The target was a bacterial protein containing a DUF3870 domain, and the binder was a helical minibinder of 84 residues. All structures and binding effects described here were predicted in silico, not measured.

Target sequence: MDKTNILLFSGYARLPSGTVSSEVYTVMALVVLVDIETDTIVEVDSTLSTRLAERFVSRLIVGQKLEPDIGKLVGKINHAYQGSANKAIITALRIIADKYQSYKLKR

Starting binder: SSPEEAEELMDLYDRFGKDDIAVLLVLTKQAALIGDVDLMRFFLKKLAEVSKRLGFSKEQIINGLKFVDSPEIKKALEEYKKLN

Here is the predicted structure of the unmutated complex.
């Protein structure tokens, strides 16, 4: 893998922790490696609570092009992943897309 | 753990992880999964420092890692609870 073409972009979102305090949230992290020549996500990792959920969500995202409008990818996640972390994944992914777009505009 | 895997995680830390909570959470998880407890503790220490600077509570960080299936993470998080 050519490391000069692969950059890392990250996002996170907060999940309710399930405690009696409504102000305590869990941080869910999402990290992608992007091939900046093709705008393609080549690797995904996260801190989702189960390996099954992490692998399933990663498969939905790997291979996708990180376009300025990620509506198709968001739609894919909303359709395929009905887990409790659905909105957190989408929030983190929007942060990643914003960071990537900012990176590309400064090039 | 293999030296190559540990070296790869340190490269990601050096390039991307010094001020990034999400990267540090993932690196802590990955170091635990490859069984490199010293590296895991290094990343957790950095995570604690950055999270404090950025205003994340200990509870937020602990909750973000407590679901990682690793006895080593669970032990390190108990120690982290006791730090100032």
């Amino acid at each position: 893998m050519d490391k000069t073409n692969i950059l890392l972009f990250s996002g996170y979102a907060r999940l309710p922790s399930g405690t009696v305090s409504s102000e305590v949230y869990t941080v869910m992290a999402l990290v992608v490696l992007v091939d900046i020549e093709t705008d393609t996500i080549v690797e995904v990792d996260s801190t989702l609570s189960t390996r099954l959920a992490e692998r399933f969500v990663s498969r939905l995202i790997v291979g996708q092009k990180l376009e300025p409008d990620i509506g198709k990818l968001v739609g894919k996640i909303n359709h395929a992943y009905q887990g409790s972390a659905n909105k957190a994944i989408i929030t983190a992914l929007r942060i990643i897309a914003d960071k990537y777009q900012s990176y590309k505009l400064k090039r | 753990s293999s030296p190559e895997e540990a070296e790869e995680l340190m490269d990601l830390y050096d390039r991307f992880g010094k001020d990034d909570i999400a990267v540090l959470l993932v690196l802590t998880k990955q170091a635990a999964l490859i069984g490199d407890v010293d590296l895991m503790r290094f990343f957790l220490k950095k995570l604690a420092e950055v999270s404090k600077r950025l205003g994340f509570s200990k509870e937020q960080i602990i909750n973000g890692l407590k679901f990682v299936d690793s006895p080593e993470i669970k032990k390190a998080l108990e120690e982290y609870k006791k730090l100032n």

The site lay across the target's β-strands and an adjoining loop, where hydrophobic Leu8, Val27, Ala29 and Val31 sat among Ser10, Tyr12, Tyr25 and acidic Asp45. The starting binder laid helix 2 on this surface, with further contacts from helices 1 and 4 and its loops.

## Mutant 1: Q30G+F56H

Binder Gln30, in helix 2, hydrogen-bonded to target Asp45, while the loop residue Phe56 rested on target Tyr12 and Val27. With Q30G+F56H introduced, binding was predicted to weaken. Gly30 made no lasting contact, and His56 only grazed target Tyr12. Either loss could have mattered, as could glycine's tendency to loosen a helix.

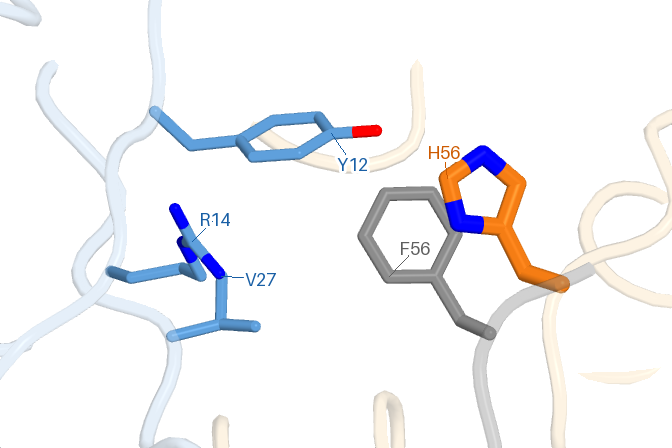
F56H beside target Tyr12, Arg14 and Val27, with the old side chain gray, the new one orange and target residues blue. Dashes in these pictures mark polar contacts in a single prediction; some don't hold up in repeat predictions, and the text doesn't count them.

## Mutant 2: K29E+Q60L

Lys29, in binder helix 2, formed a salt bridge with target Asp45 and hydrogen-bonded to the target's Ser46 backbone. Gln60, in helix 4, leaned on target Tyr25. The modelled interface after K29E+Q60L was plausibly far less stable. Glu29 lost the lysine's bonds, and Leu60 met target Val27, which binder Phe56 left. Placing a carboxylate near target Asp45 was the likeliest problem.

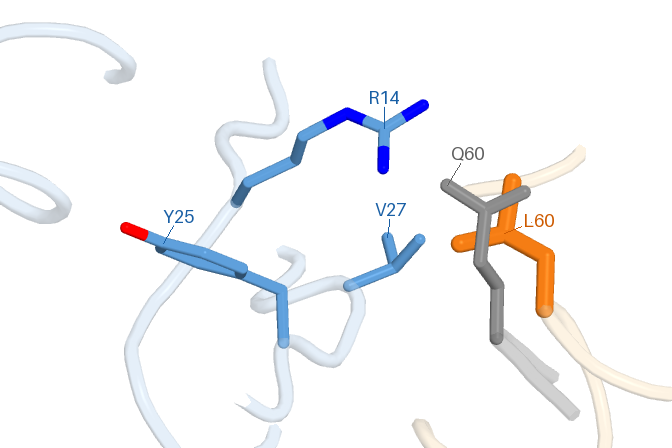
Q60L with target Arg14, Tyr25 and Val27.

## Mutant 3: R15D+K29H

Arg15, in binder helix 1, brushed target Lys3, Ile6 and Leu7, and Lys29 held target Asp45 and Ser46. Carrying R15D+K29H, the binder was expected to bind far more weakly than the best design so far. It could not be placed reliably, so there were no new contacts to read. A short, mostly neutral histidine would presumably substitute poorly for lysine, though the charge reversal at 15 may also have hurt.

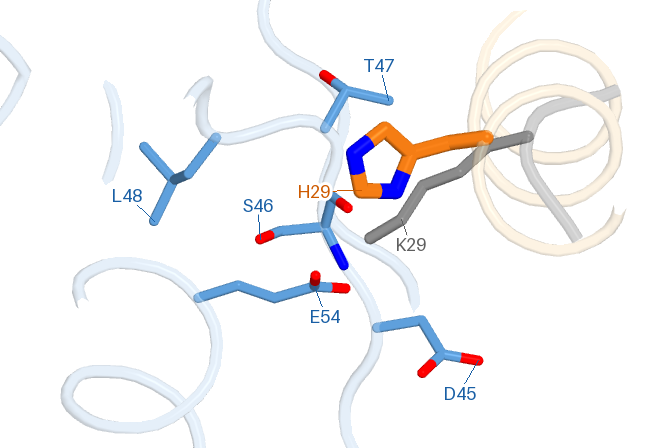
K29H with target Asp45 through Leu48 and Glu54.

## Mutant 4: L12I+V26A+K29R+E59D

Binder Leu12 lay against target Leu8, Val26 covered target Val31 and Asp45, Lys29 paired with that aspartate, and Glu59 skimmed target Val24. In silico, this mutant's affinity declined. Arg29 reached target Thr47 and the Leu48 backbone instead of the aspartate, Ile12 and Ala26 made only light contact, and Asp59 disengaged. Positive charge alone apparently did not secure the salt bridge, and thinner packing may have added to the cost.

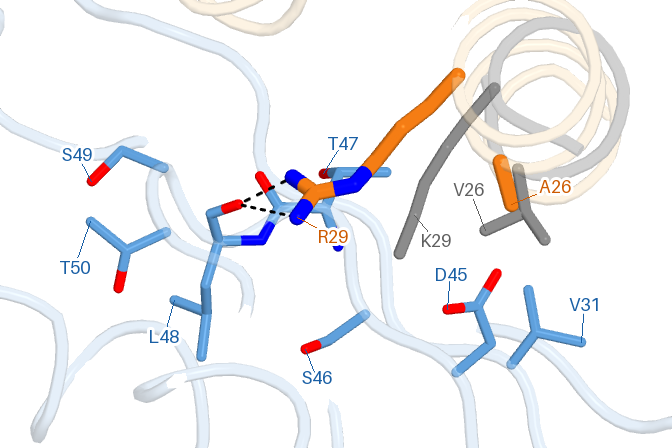
K29R and V26A with target Val31 and Asp45 through Thr50.

## Mutant 5: F16Y+F56H

Phe16, in binder helix 1, sat on target Leu7 and Leu8, and Phe56 on target Tyr12 and Val27. With F16Y+F56H introduced, binding was predicted to stay about the same, and the pair was not kept. Tyr16 remained against target Leu8 and hydrogen-bonded to its backbone, while His56 made only glancing contacts. A gain at 16 may have offset a loss at 56.

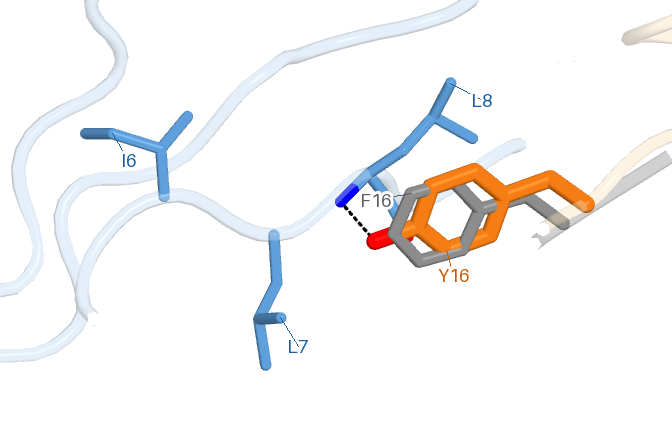
F16Y with target Ile6, Leu7 and Leu8.

## Mutant 6: L12A+Q30Y

Binder Leu12 contacted target Leu8 from helix 1, and Gln30 bonded to target Asp45. The computed interface after L12A+Q30Y was plausibly less stable. Tyr30 preserved the hydrogen bond, but Ala12 lost contact and binder Phe16 came off target Leu7. Looser helix 1 packing could explain this, although the bulkier ring at 30 could not be excluded.

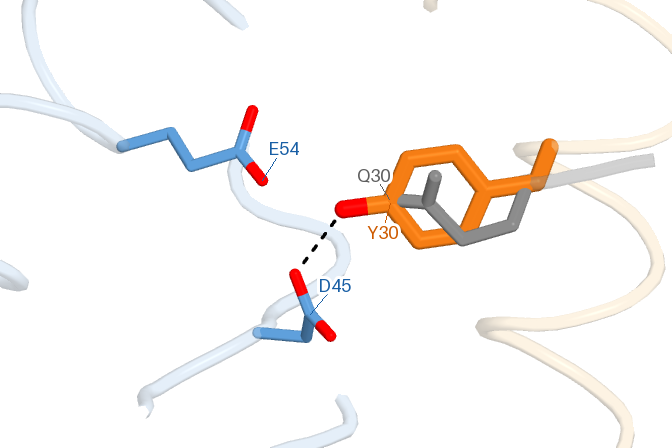
Q30Y with target Asp45 and Glu54.

## Mutant 7: S2E+L65I

Neither Ser2, in binder helix 1, nor Leu65, in a binder loop, had a persistent target contact. Carrying S2E+L65I, the binder was predicted to bind more strongly, and it became the best design so far. Ile65 settled against target Thr47, and binder Gln60 gained a main-chain hydrogen bond with target Val27, although binder Phe67 left target Ser49. Since Glu2 stayed out of the interface, the β-branched isoleucine may have reseated this region, but it was not tested alone.

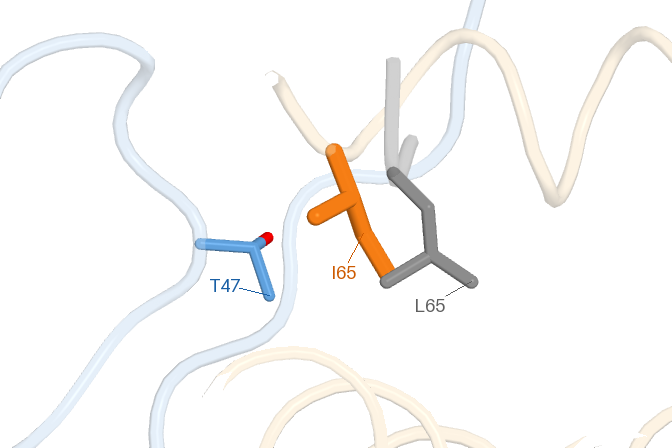
L65I with target Thr47.

## Mutant 8: V26F+L33M

In binder helix 2, Val26 fitted against target Val31, Asp45 and Ser46, and Leu33 just reached target Arg51. In silico, the affinity of V26F+L33M fell sharply relative to the best design so far. Phe26 still met target Val31 and Asp45, and Met33 made no stable contact. Binder Ala22 lost target Ala29, and Gln60 lost its main-chain bond, suggesting that the large ring wedged the surfaces apart.

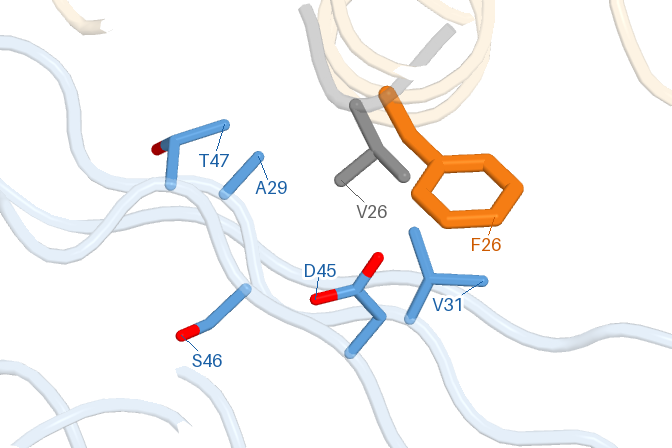
V26F with target Ala29, Val31 and Asp45 through Thr47.

## Mutant 9: V23Y+Q60L

Val23, in binder helix 2, lightly contacted target Leu8, Ser10 and Val31, while Gln60 made the main-chain bond to target Val27. With V23Y+Q60L introduced, binding was predicted to weaken greatly. No dependable arrangement of the complex emerged. Tyrosine may have been too large beneath the helix, but Q60L had also been part of mutant 2's steep decline.

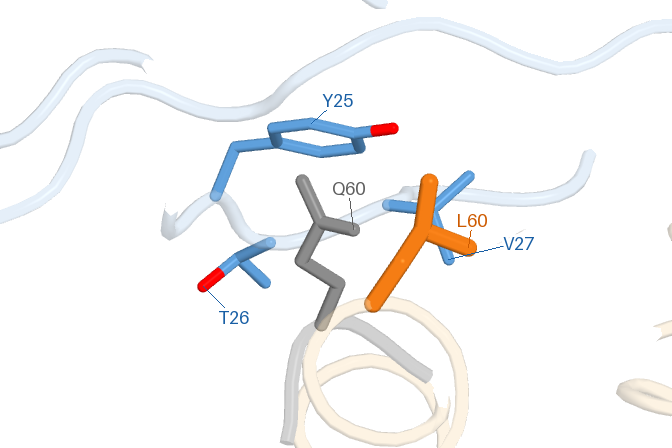
Q60L with target Tyr25, Thr26 and Val27.

## Mutant 10: I21N+F56L

Binder Ile21, in helix 2, and Phe56 both pressed on target Tyr12, with Phe56 also covering target Val27. The modelled interface after I21N+F56L was plausibly much less stable. Asn21 and Leu56 retained only marginal contacts. A polar amide and a smaller aliphatic side chain probably left the target tyrosine poorly covered.

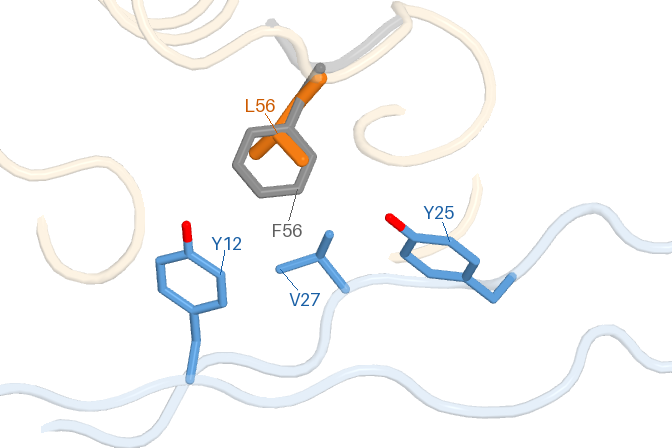
F56L with target Tyr12, Tyr25 and Val27.

## Mutant 11: R15K+F56N

Binder Arg15 skirted target Lys3 and Ile6, and Phe56 spanned target Tyr12 and Val27. Carrying R15K+F56N, the binder was expected to be far weaker than the best design so far. Lys15 had no regular partner, and Asn56 scarcely reached target Tyr12. As the first replacement was conservative and peripheral, lost aromatic packing seemed the better explanation.

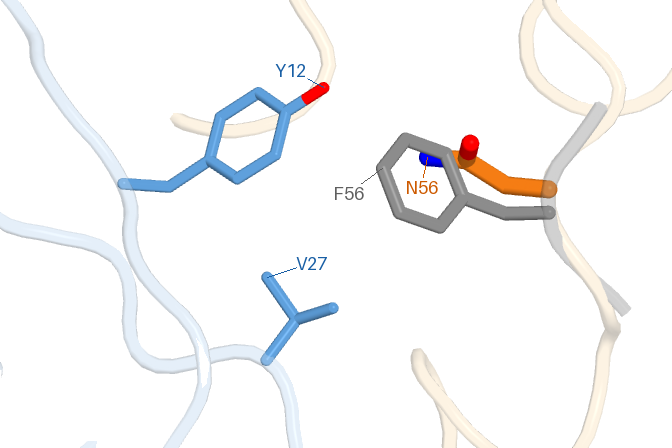
F56N with target Tyr12 and Val27.

## Mutant 12: E5K+F16Y+Q60S+F67H

Binder Glu5 and Phe67 had no lasting contacts at this stage, Phe16 lay on target Leu7 and Leu8, and Gln60 bonded to target Val27. In silico, this mutant's affinity improved, and all four replacements were carried forward.

Tyr16 again bonded to the target's Leu8 backbone, and Ser60 kept the main-chain bond while fitting against target Tyr25. From its loop, His67 hydrogen-bonded to target Glu54 and the Leu48 backbone and nestled against target Thr50 and Arg51. Binder Lys29 added a salt bridge to target Glu54, despite nearing the target's positive Arg51, while Lys5 remained uninvolved. Histidine's ring nitrogens plausibly suited this polar patch, though the credit could not be divided.

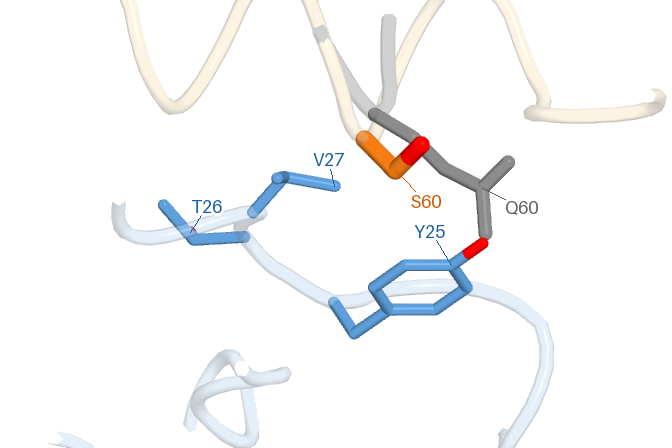
Q60S with target Tyr25, Thr26 and Val27.

## Mutant 13: F56Y+H67I

Binder Phe56 rested on target Tyr12 and Val27, and His67 bonded to target Leu48 and Glu54. With F56Y+H67I introduced, binding was predicted to weaken. Tyr56 kept the packing and added a hydrogen bond to target Tyr12, whereas Ile67 merely lay against target Thr47 and Ser49. The loss of histidine's polar bonds was the more likely cause.

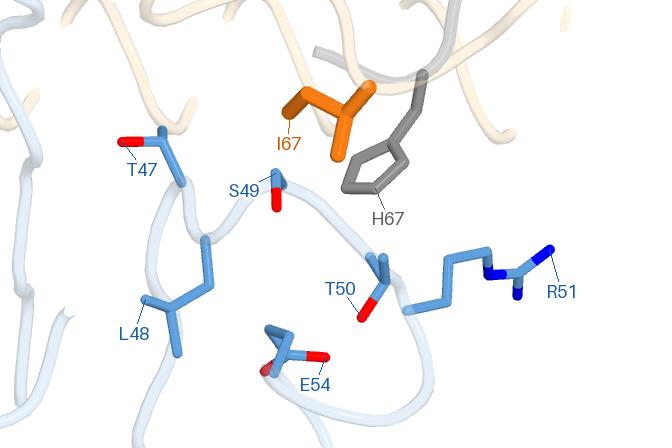
H67I with target Thr47 through Arg51 and Glu54.

## Mutant 14: V23A+V37T+F56Y+S60Q

Binder Val23 grazed target Leu8, Ser10 and Val31, and Val37, in helix 3, had no partner. Phe56 covered target Tyr12 and Val27, and Ser60 engaged target Tyr25 and Val27. The computed interface after these replacements was plausibly far less stable. Ala23 met target Leu8 and Thr37 stayed free, but Tyr56 and Gln60 made only faint contacts, and binder Leu25 lost target Val27 and Ala29. Both Tyr56 and Gln60 had engaged the target in other designs, so the combination may have unseated this side.

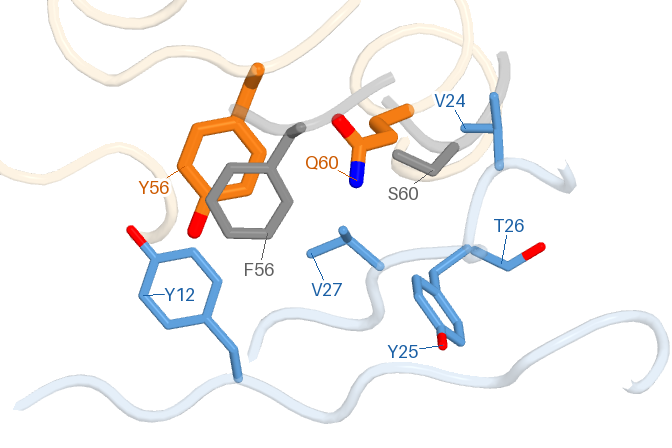
S60Q and F56Y with target Tyr12 and Val24 through Val27.

## Mutant 15: L25F+K29N

Leu25, in binder helix 2, sat over target Val27 and Ala29, and binder Lys29 bridged target Asp45 and Glu54. Carrying L25F+K29N, the binder was predicted to be much weaker. Asn29 lost the salt bridges, Phe25 held only target Val27, and binder Ser60 lost its bond to that valine. Asparagine lacks lysine's reach and charge, and the larger ring may have disturbed its neighbours as well.

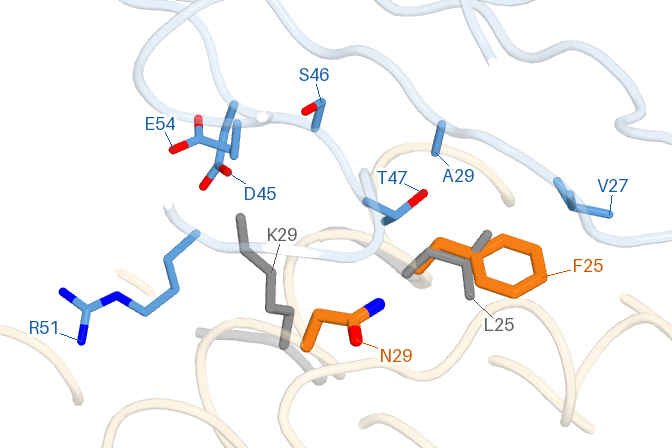
K29N and L25F with target residues including Val27, Ala29, Asp45 and Glu54.

## Mutant 16: Q30W+F56L+S60N+H67A

Binder Gln30 bonded to target Asp45, Phe56 and Ser60 together engaged target Tyr12, Tyr25 and Val27, and His67 bonded to target Leu48 and Glu54. In silico, this mutant's affinity declined relative to the best design so far. Trp30 kept the aspartate bond, but Leu56 hardly reached target Tyr12, Asn60 lost the main-chain bond, and Ala67 fell out of contact. These losses probably outweighed any extra packing from tryptophan.

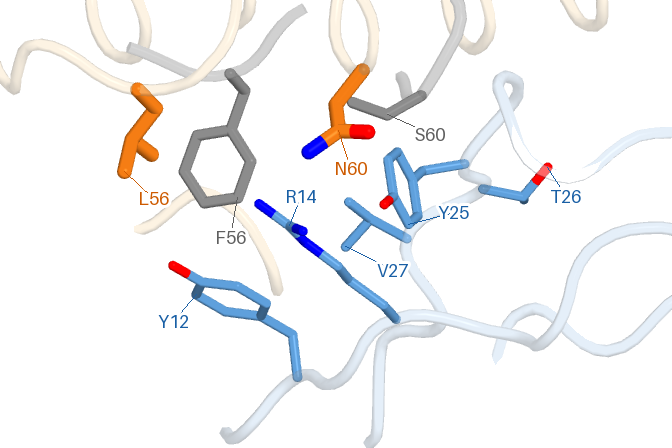
S60N and F56L with target Tyr12, Arg14 and Tyr25 through Val27.

## Mutant 17: D20T+L33Q+K66Y+H67E

Binder Asp20 hydrogen-bonded from a loop to target Ser10, Leu33 leaned on target Arg51, Lys66 ran along target Thr47 to Ser49, and His67 held target Leu48 and Glu54. With these replacements introduced, binding was predicted to weaken severely. The binder's position was too uncertain for contacts to explain why. Repulsion between Glu67 and target Glu54 was one possibility.

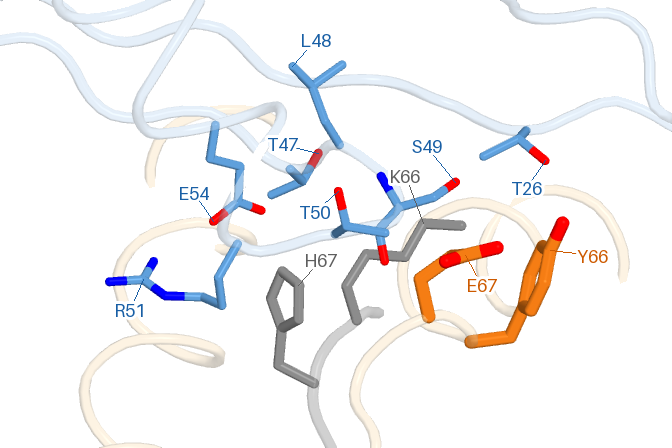
H67E and K66Y, laid onto the earlier design's pose, with target Thr26, Thr47 through Arg51 and Glu54.

## Mutant 18: L12V+S57P

Binder Leu12 by now only brushed target Leu8, and the loop residue Ser57 had no consistent contact. The modelled interface after L12V+S57P was plausibly more stable, and both replacements were kept. Val12 remained marginal, but Pro57 lay against target Tyr25, whose backbone gained a hydrogen bond from binder Ser60. Proline often sits well on aromatic rings and may also have stiffened the loop, though its effect was not isolated.

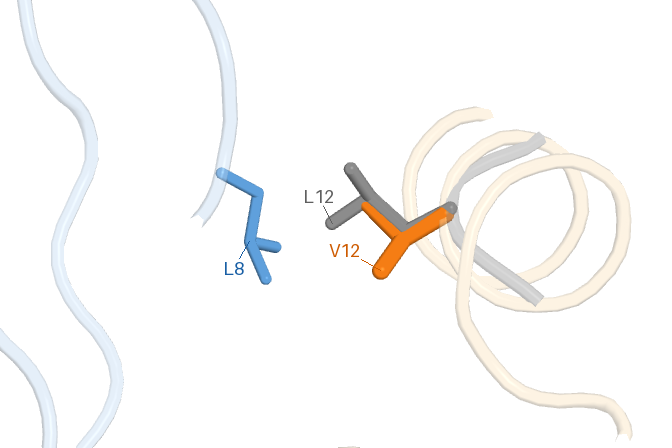
L12V with target Leu8.

## What the target wants from a binder

The best design overall was mutant 18, carrying S2E+E5K+L12V+F16Y+S57P+Q60S+L65I+F67H. It was predicted to bind far better than the starting binder, with a confidently modelled interface.

Final binder: SEPEKAEELMDVYDRYGKDDIAVLLVLTKQAALIGDVDLMRFFLKKLAEVSKRLGFPKESIINGIKHVDSPEIKKALEEYKKLN

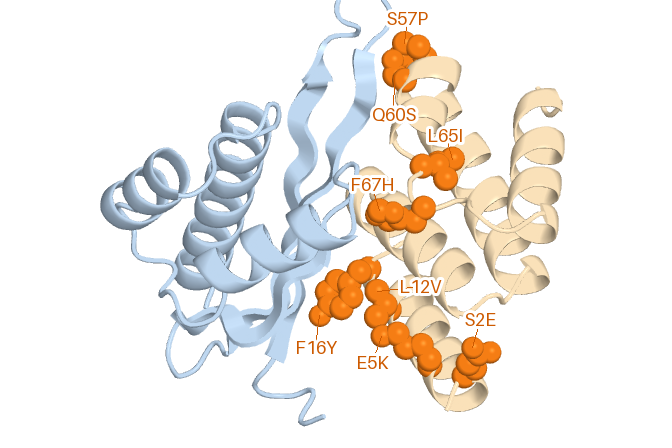
The final complex, with the target pale blue, the binder pale orange and side chains that differ from the start as orange spheres.

The predictions favored compact hydrophobic side chains along binder helix 2, with Ala22, Leu25 and Val26 over target Val27, Ala29 and Val31. Beside them, they favored lysine at binder position 29 to reach target Asp45 and Glu54, glutamine at 30 to bond to that aspartate, and aspartate at 20 facing target Ser10.

Around this core, the preferred binder had Phe56 across target Tyr12 and Val27, with Pro57 and a small Ser60 against target Tyr25 and a main-chain bond to that strand. Binder Tyr16 bonded to the target's Leu8 backbone, while Lys66 and His67 engaged the stretch from target Thr47 to Glu54.

Because replacements always came in groups, these preferences remained inferences. The predictions argued against designs that replaced binder Lys29, crowded aromatic rings into positions 23, 25 or 26, exchanged the ring at 56 for leucine or asparagine, or gave up the hydrogen-bonding histidine at 67.